# A nanobody against thiol-disulfide oxidoreductase DCC

The surface this nanobody covers on thiol-disulfide oxidoreductase DCC, a protein from Gammaproteobacteria, centers on a short loop between two helices and extends onto nearby strands. All structures and binding effects here are computed, so they are plausible estimates rather than measurements.

Target: MGNNNKKTIKVYYNSACPVCNAGIKNQKSKMANCEIDWKDVHTQLGIHNEVSPDLEFVRKRLHAVNEKGEIKVGIEAFEVIWRHSPNEHWKAKLISLPIIKQISIFLYNTFAWFLYKWNLRKHHW

Starting nanobody: QVQLVESGGGLVQPGGSLRLSCAASRSLTSSTAAGWYRQAPGKERESVASHYSDGSTYYADSVKGRFTISRDNAKNTVYLQMNSLKPEDTAVYYCTTYYPRDEDQSWGQGTQVTVSS

In silico complex, binder last:
């Protein structure tokens, strides 16, 4: 608990997306949150600049900064989160397998693309 | 994948100036945003400045008034003019660009800036 009480990873999400916001709320309920700094690009103006100069890219895809300071996007951002979730370490290991990773990338990117278009159509921001 | 090559770093005394260049292998007219980030030893990478396709800019509070970001689309180059340099500006400076059509955000290899007596 010493140095591990500091938040060592950051996660950038968009609360203006109702589906994304609900997903993040659910994820938070599964975890002791002392290791993750959750950053909402909708309510914290300019915070997206920490990982990308393009705000729409951060709205389209989940971004995280891992414990080494490396920026991870999409499925790789979920891998970072799941490694820090006590009961979800198995998910992180599973999506690290090459074939499963590729399938997961495809499914996530497809879902995220449709979700982004839906949010734009609904004018959530 | 776009290739980004930074140059212009070096050693400079406090109060001095440097101009960083970032040459892109792909037309910057297709990019919606370009930026400079820096990382000092033992610290997290941080945003320094961003230049958007509409001409607007963003600057970190620590560099406002001292640094100027610009782009030259004819040369496919993004610049960072750094004036009134301080020892706390010492870091590796990285260039990034974002191309929305193929969702390509690439990073350069970095160029070292050292501000020291």
């Amino acid at each position: 608990m010493g140095n591990n009480n500091k938040k060592t990873i950051k996660v950038y999400y968009n609360s203006a997306c109702p589906v994304c916001n609900a997903g993040i709320k659910n994820q938070k309920s599964k975890m002791a949150n002392c290791e993750i700094d959750w950053k909402d690009v909708h309510t914290q103006l300019g915070i997206h600049n920490e990982v990308s100069p393009d705000l729409e890219f951060v709205r389209k895809r989940l971004h995280a900064v891992n414990e080494k300071g490396e920026i991870k996007v999409g499925i790789e951002a979920f891998e970072v989160i799941w490694r820090h979730s006590p009961n979800e370490h198995w998910k992180a290991k599973l999506i690290s397998l090459p074939i499963i990773k590729q399938i997961s990338i495809f499914l996530y990117n497809t879902f995220a693309w449709f979700l982004y278009k839906w949010n734009l159509r609904k004018h959530h921001w | 994948q776009v290739q980004l090559v930074e140059s212009g770093g070096g050693l400079v005394q406090p109060g001095g100036s440097l101009r960083l260049s970032c040459a892109a292998s792909r037309s910057l007219t297709s990019s919606t945003a370009a930026g400079w980030y820096r990382q000092a030893p033992g610290k997290e990478r941080e945003s320094v400045a961003s230049h958007y396709s509409d001409g607007s800019t963003y600057y970190a509070d620590s560099v406002k008034g001292r640094f100027t970001i610009s782009r030259d689309n004819a040369k496919n180059t993004v610049y960072l003019q750094m004036n009134s340099l301080k020892p706390e500006d010492t870091a590796v400076y990285y260039c990034t660009t974002y191309y929305p059509r193929d969702e390509d955000q690439s990073w350069g290899q970095g160029t070292q800036v050292t501000v020291s007596s």

Numbering is sequential along each chain, with no antibody scheme. Every swap is in the binder, and each mutant is compared with the working design, the best so far.

## Tryptophan in place of Tyr98

Here's what tryptophan in place of Tyr98 does: it sharply lowers predicted affinity. This CDR3 tyrosine rests against target Asp54 and Phe57, whereas the mutant has no reliable docking position. The larger ring may not fit.

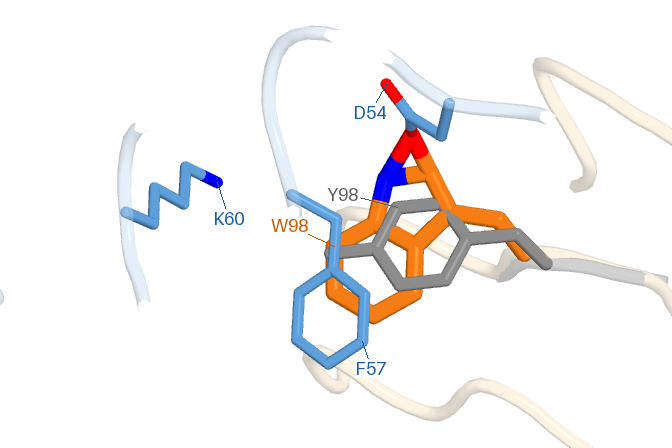
Tryptophan in place of Tyr98, with the old side chain gray, the new one orange, and target Asp54, Phe57 and Lys60 blue. These views use one predicted model apiece and draw its polar contacts as dashes; a bond that most other predictions lack is treated as absent in the text.

## Isoleucine in place of Thr57, tyrosine in place of Arg101, leucine in place of Gln105

Think of these swaps as a large downgrade to predicted binding. No convincing complex forms. Of the original residues, only Gln105 in CDR3 touches the target steadily, lying against Phe57 and hydrogen-bonding to Ser52 and the Val51 backbone. Leucine cannot make those bonds, though the other swaps may contribute.

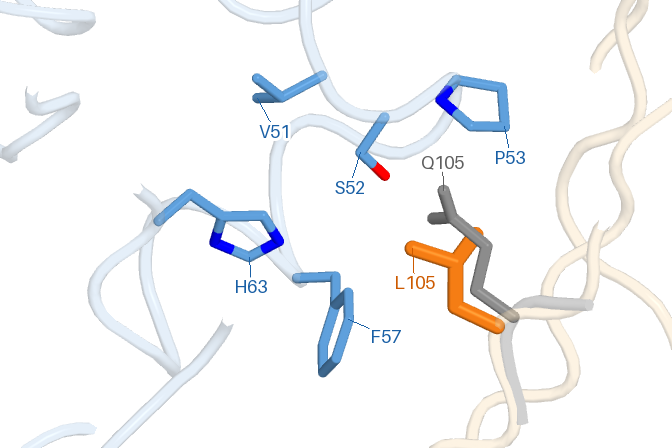
Leucine in place of Gln105, with target Val51, Ser52, Pro53, Phe57 and His63.

## Isoleucine in place of Tyr58

For isoleucine in place of Tyr58, the computed call is strongly unfavorable. The CDR2 tyrosine leans on target Asn49, and without it the binder's placement is uncertain. A branched side chain probably substitutes poorly for that flat, polar ring.

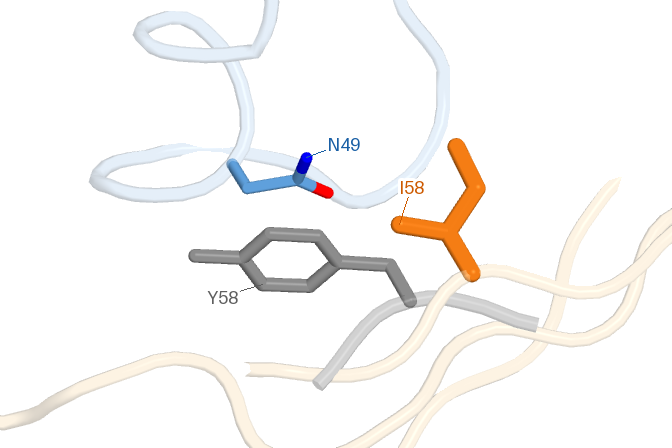
Isoleucine in place of Tyr58, with target Asn49.

## Valine in place of Ala33

With valine in place of Ala33, predicted affinity declines steeply. This CDR1 alanine sits against target Pro53 and Asp54. The mutant fails to dock convincingly, suggesting little room for extra methyl groups.

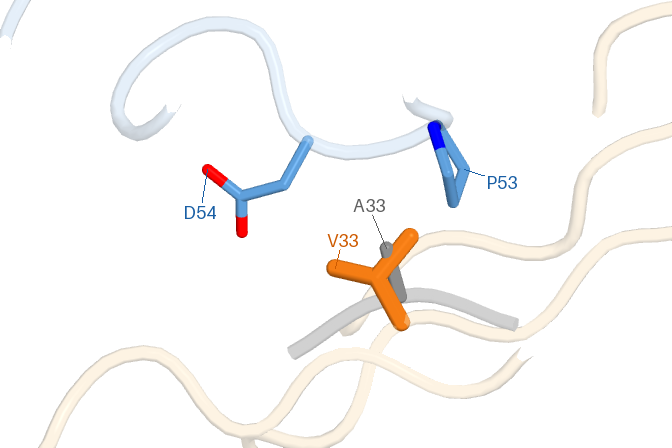
Valine in place of Ala33, overlaid on the earlier design's pose, with target Pro53 and Asp54.

## Lysine in place of Tyr98

Here's what lysine in place of Tyr98 does: it raises predicted affinity. Lysine keeps the contacts with target Asp54 and Phe57. Its slim chain may suit the ring and its charge the aspartate, although no salt bridge appears.

Elsewhere, binder Ser47 gains a hydrogen bond to the target's Asn49 backbone, Ser50 meets target Pro53, and Glu44 meets target Gly69. Binder Tyr52 loses its bond to the Pro53 backbone. This mutant becomes the working design.

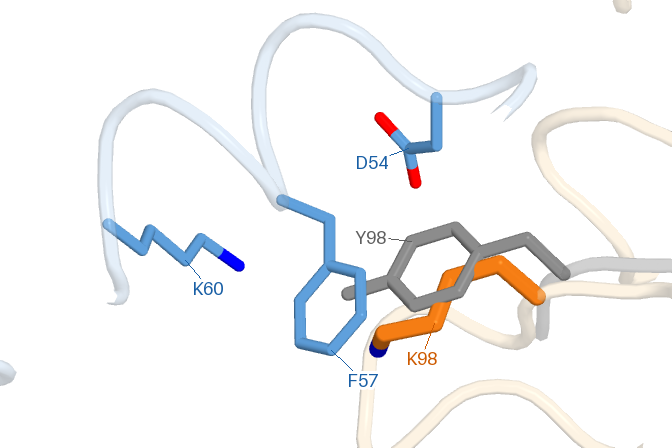
Lysine in place of Tyr98, with target Asp54, Phe57 and Lys60.

## Arginine in place of Gly35

Think of arginine in place of Gly35 as a severe downgrade to modelled binding. The CDR1 glycine only grazes target Pro53. With arginine there is no dependable pose, perhaps because it fills space the target's loop needs.

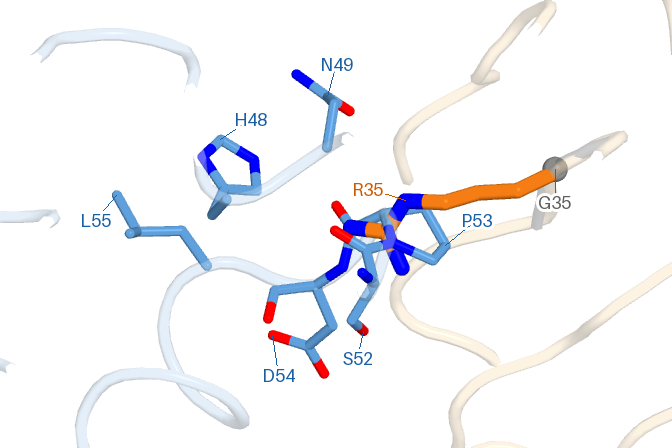
Arginine in place of Gly35, overlaid on the earlier design's pose, with target His48, Asn49 and Ser52 through Leu55.

## Asparagine in place of Tyr52

The predicted verdict on asparagine in place of Tyr52 is favorable. The CDR2 tyrosine hydrogen-bonds to target Asn49 and presses on Pro53, while asparagine merely brushes Pro53. Losing contacts does not explain the gain, though a smaller residue might ease crowding. Asn52 joins Lys98 in the working design.

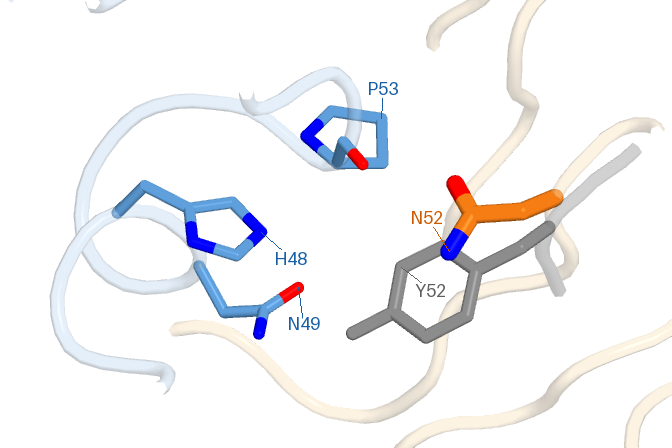
Asparagine in place of Tyr52, with target His48, Asn49 and Pro53.

## Serine in place of Gly35, asparagine in place of Lys98, aspartate in place of Glu103

For this mutant, expected affinity falls a long way. Ser35 presses on target Pro53, and Asn98 keeps target Asp54 but loses Phe57. In CDR3, Asp103 retains the salt bridge to target Arg61 but drops the hydrogen bond to Asn109. Framework Tyr37 also loses packing against the target. The shorter CDR3 side chains may lack reach, but no swap is isolated.

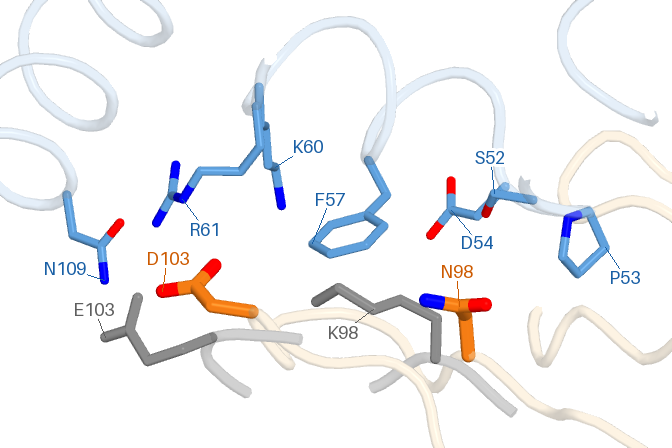
Aspartate in place of Glu103 and asparagine in place of Lys98, with target Asp54, Phe57, Arg61 and Asn109.

## Leucine in place of Ser50, leucine in place of Tyr58, glutamate in place of Asp104

Here's what these swaps do: they greatly lower predicted affinity, leaving no credible pose. Ser50 in CDR2 hydrogen-bonds to target Asn49 and Tyr58 rests against it, so the leucines plausibly deprive it of polar partners. Asp104 in CDR3 has only glancing contact with target Phe57 and Val73.

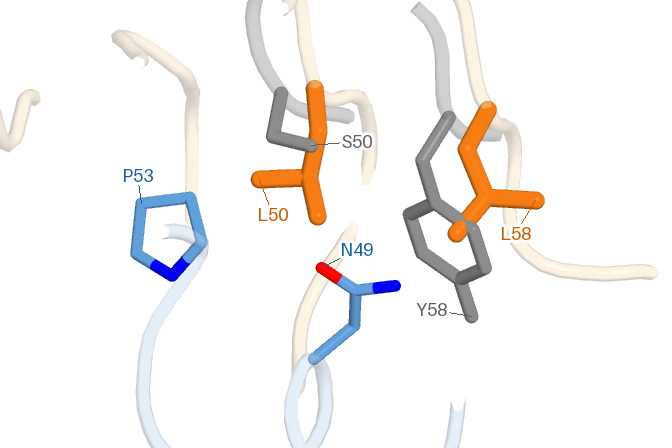
Leucines in place of Ser50 and Tyr58, with target Asn49 and Pro53.

## Phenylalanine in place of Tyr58, lysine in place of Glu103, arginine in place of Gln105

Think of this trio as a major downgrade to computed binding. Docking becomes unreliable. Lys103 puts a positive charge where glutamate pairs with target Arg61, and Arg105 adds another where glutamine bonds to target Ser52. Repulsion is plausible, but the loss of Tyr58's hydroxyl cannot be judged separately.

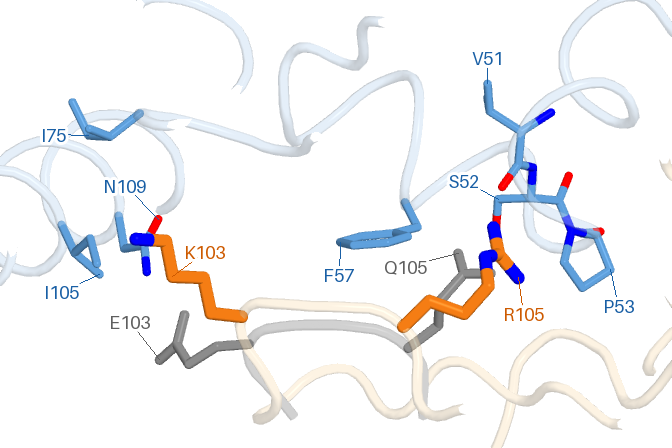
Arginine in place of Gln105 and lysine in place of Glu103, overlaid on the earlier design's pose, with target Ser52, Phe57 and Asn109.

## Asparagine in place of Gly35, glycine in place of Ser50, asparagine in place of Asp104

On these swaps, the modelled call is heavily unfavorable. Asn35 reaches target Pro53 and bonds to the Asn49 backbone, but Gly50 gives up serine's bond to Asn49 and its Pro53 contact. Asn104 only skims target Val73, and binder Thr32 and Tyr37 lose contacts. The new bond apparently cannot offset the losses.

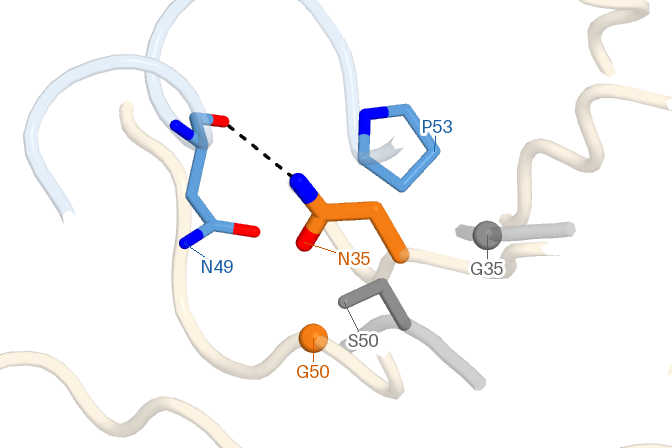
Asparagine in place of Gly35 and glycine in place of Ser50, with target Asn49 and Pro53.

## Aspartate in place of Thr96

With aspartate in place of Thr96, predicted affinity declines. The CDR3 threonine sits against target Pro53, which aspartate scarcely reaches; a charge probably suits that nonpolar ring poorly. The framework gains contacts with target Lys68, Gly69 and Ile71, but binder Thr32 and Tyr37 lose others around the loop.

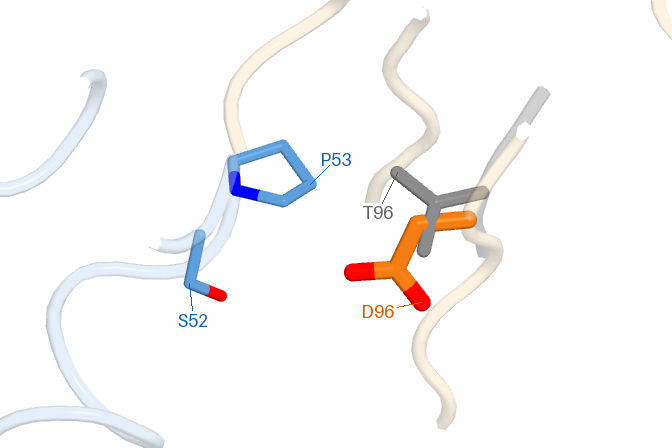
Aspartate in place of Thr96, with target Ser52 and Pro53.

## Aspartate in place of Gly35, threonine in place of Ser50, asparagine in place of Tyr58

Here's what this combination does: it cuts predicted affinity drastically. No trustworthy pose remains. Asp35 brings charge near target Pro53, while the other swaps alter two partners of target Asn49. Any of them could be responsible.

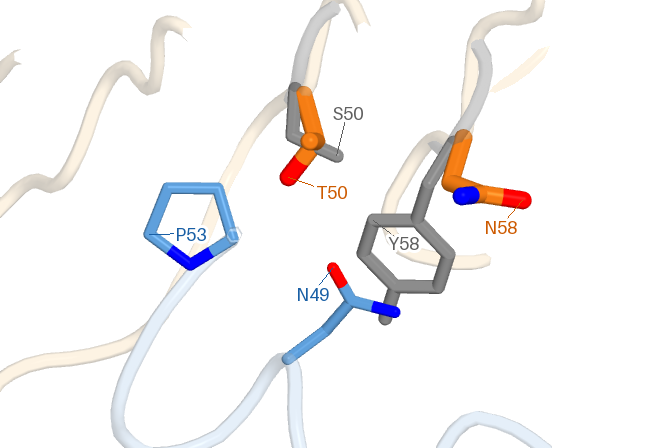
Threonine in place of Ser50 and asparagine in place of Tyr58, overlaid on the earlier design's pose, with target Asn49 and Pro53.

## Valine in place of Lys98

Think of valine in place of Lys98 as a downgrade to expected binding. Valine keeps target Asp54 and Phe57 and adds Pro53, while binder Tyr37 loses target Val51. The result suggests that lysine's charge or flexibility matters more than extra packing.

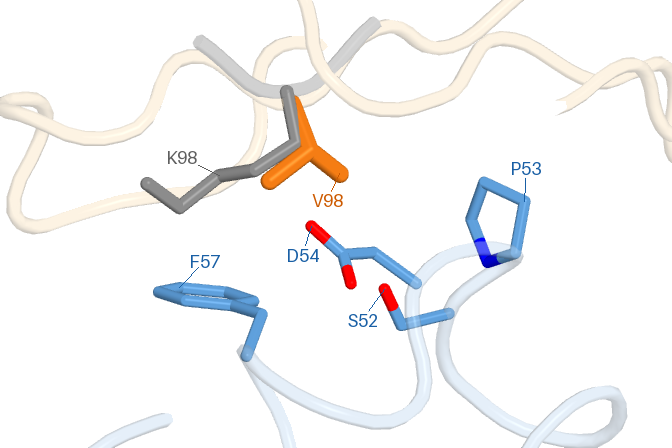
Valine in place of Lys98, with target Ser52, Pro53, Asp54 and Phe57.

## Leucine in place of Ala34, glycine in place of Asn52, tyrosine in place of Gln105

The computed assessment of these swaps is favorable. Leu34 in CDR1 and Gly52 in CDR2 only graze target Pro53, like their predecessors. Tyr105 keeps glutamine's contacts with target Ser52 and Phe57, adds Pro53 and Val73, and both touches and hydrogen-bonds to His63. Binder Ser53 replaces Thr32 in bonding to target Asp54, and Tyr37 loses some packing.

The tyrosine's broad ring and hydroxyl are a likely explanation, but that swap is never tested alone. All three enter the working design.

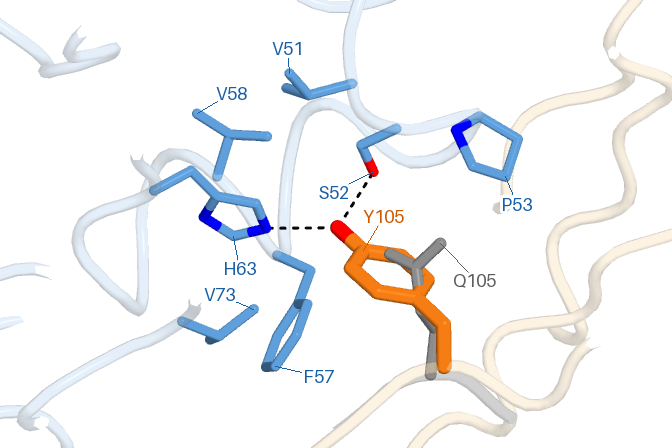
Tyrosine in place of Gln105, with target Ser52, Pro53, Phe57, His63 and Val73.

## Glutamine in place of Ser50

With glutamine in place of Ser50, modelled affinity drops. Glutamine still touches target Pro53, but bonds to the backbone of Asn49 instead of its side chain. Binder Tyr37 shifts from that backbone toward target Val51 and Ile71, binder Ser53 loses target Asp54, and Thr96 loses target Pro53. The longer side chain seems to displace its neighbors.

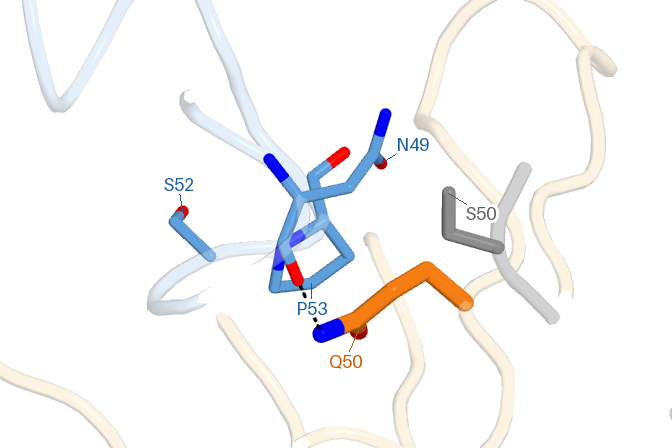
Glutamine in place of Ser50, with target Asn49, Ser52 and Pro53.

## What this target wants from a binder

The best design carries Leu34, Gly52, Lys98 and Tyr105. It is predicted to bind far better than the starting nanobody, with a confidently modelled interface.

Final nanobody: QVQLVESGGGLVQPGGSLRLSCAASRSLTSSTALGWYRQAPGKERESVASHGSDGSTYYADSVKGRFTISRDNAKNTVYLQMNSLKPEDTAVYYCTTKYPRDEDYSWGQGTQVTVSS

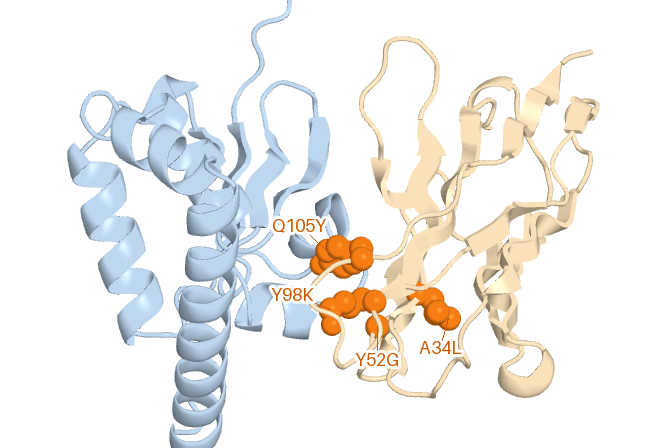
The final complex, with the target pale blue, the binder pale orange and the changed side chains as orange spheres.

Around target Asn49, the predictions favor a small hydrogen-bonding serine at binder position 50 and tyrosine at 58, supported by framework Tyr37 and Ser47. Near target Pro53, they favor compact, uncharged residues: Ala33, Gly35, Thr96 and a small side chain, or none, at 52.

Across target Asp54 and Phe57, lysine is the preferred residue tried at 98. The best design also has a polar aromatic at 105 reaching target His63, salt bridges from Glu103 to target Arg61 and Glu44 to target Lys10, and Trp107 against target Ile71.

The predictions argue against extra bulk at binder positions 33, 35 and 50, tryptophan or valine at 98, aspartate at 96 and isoleucine at 58. Reversing the charge at 103 also looks risky, though that evidence comes only from a combined mutant.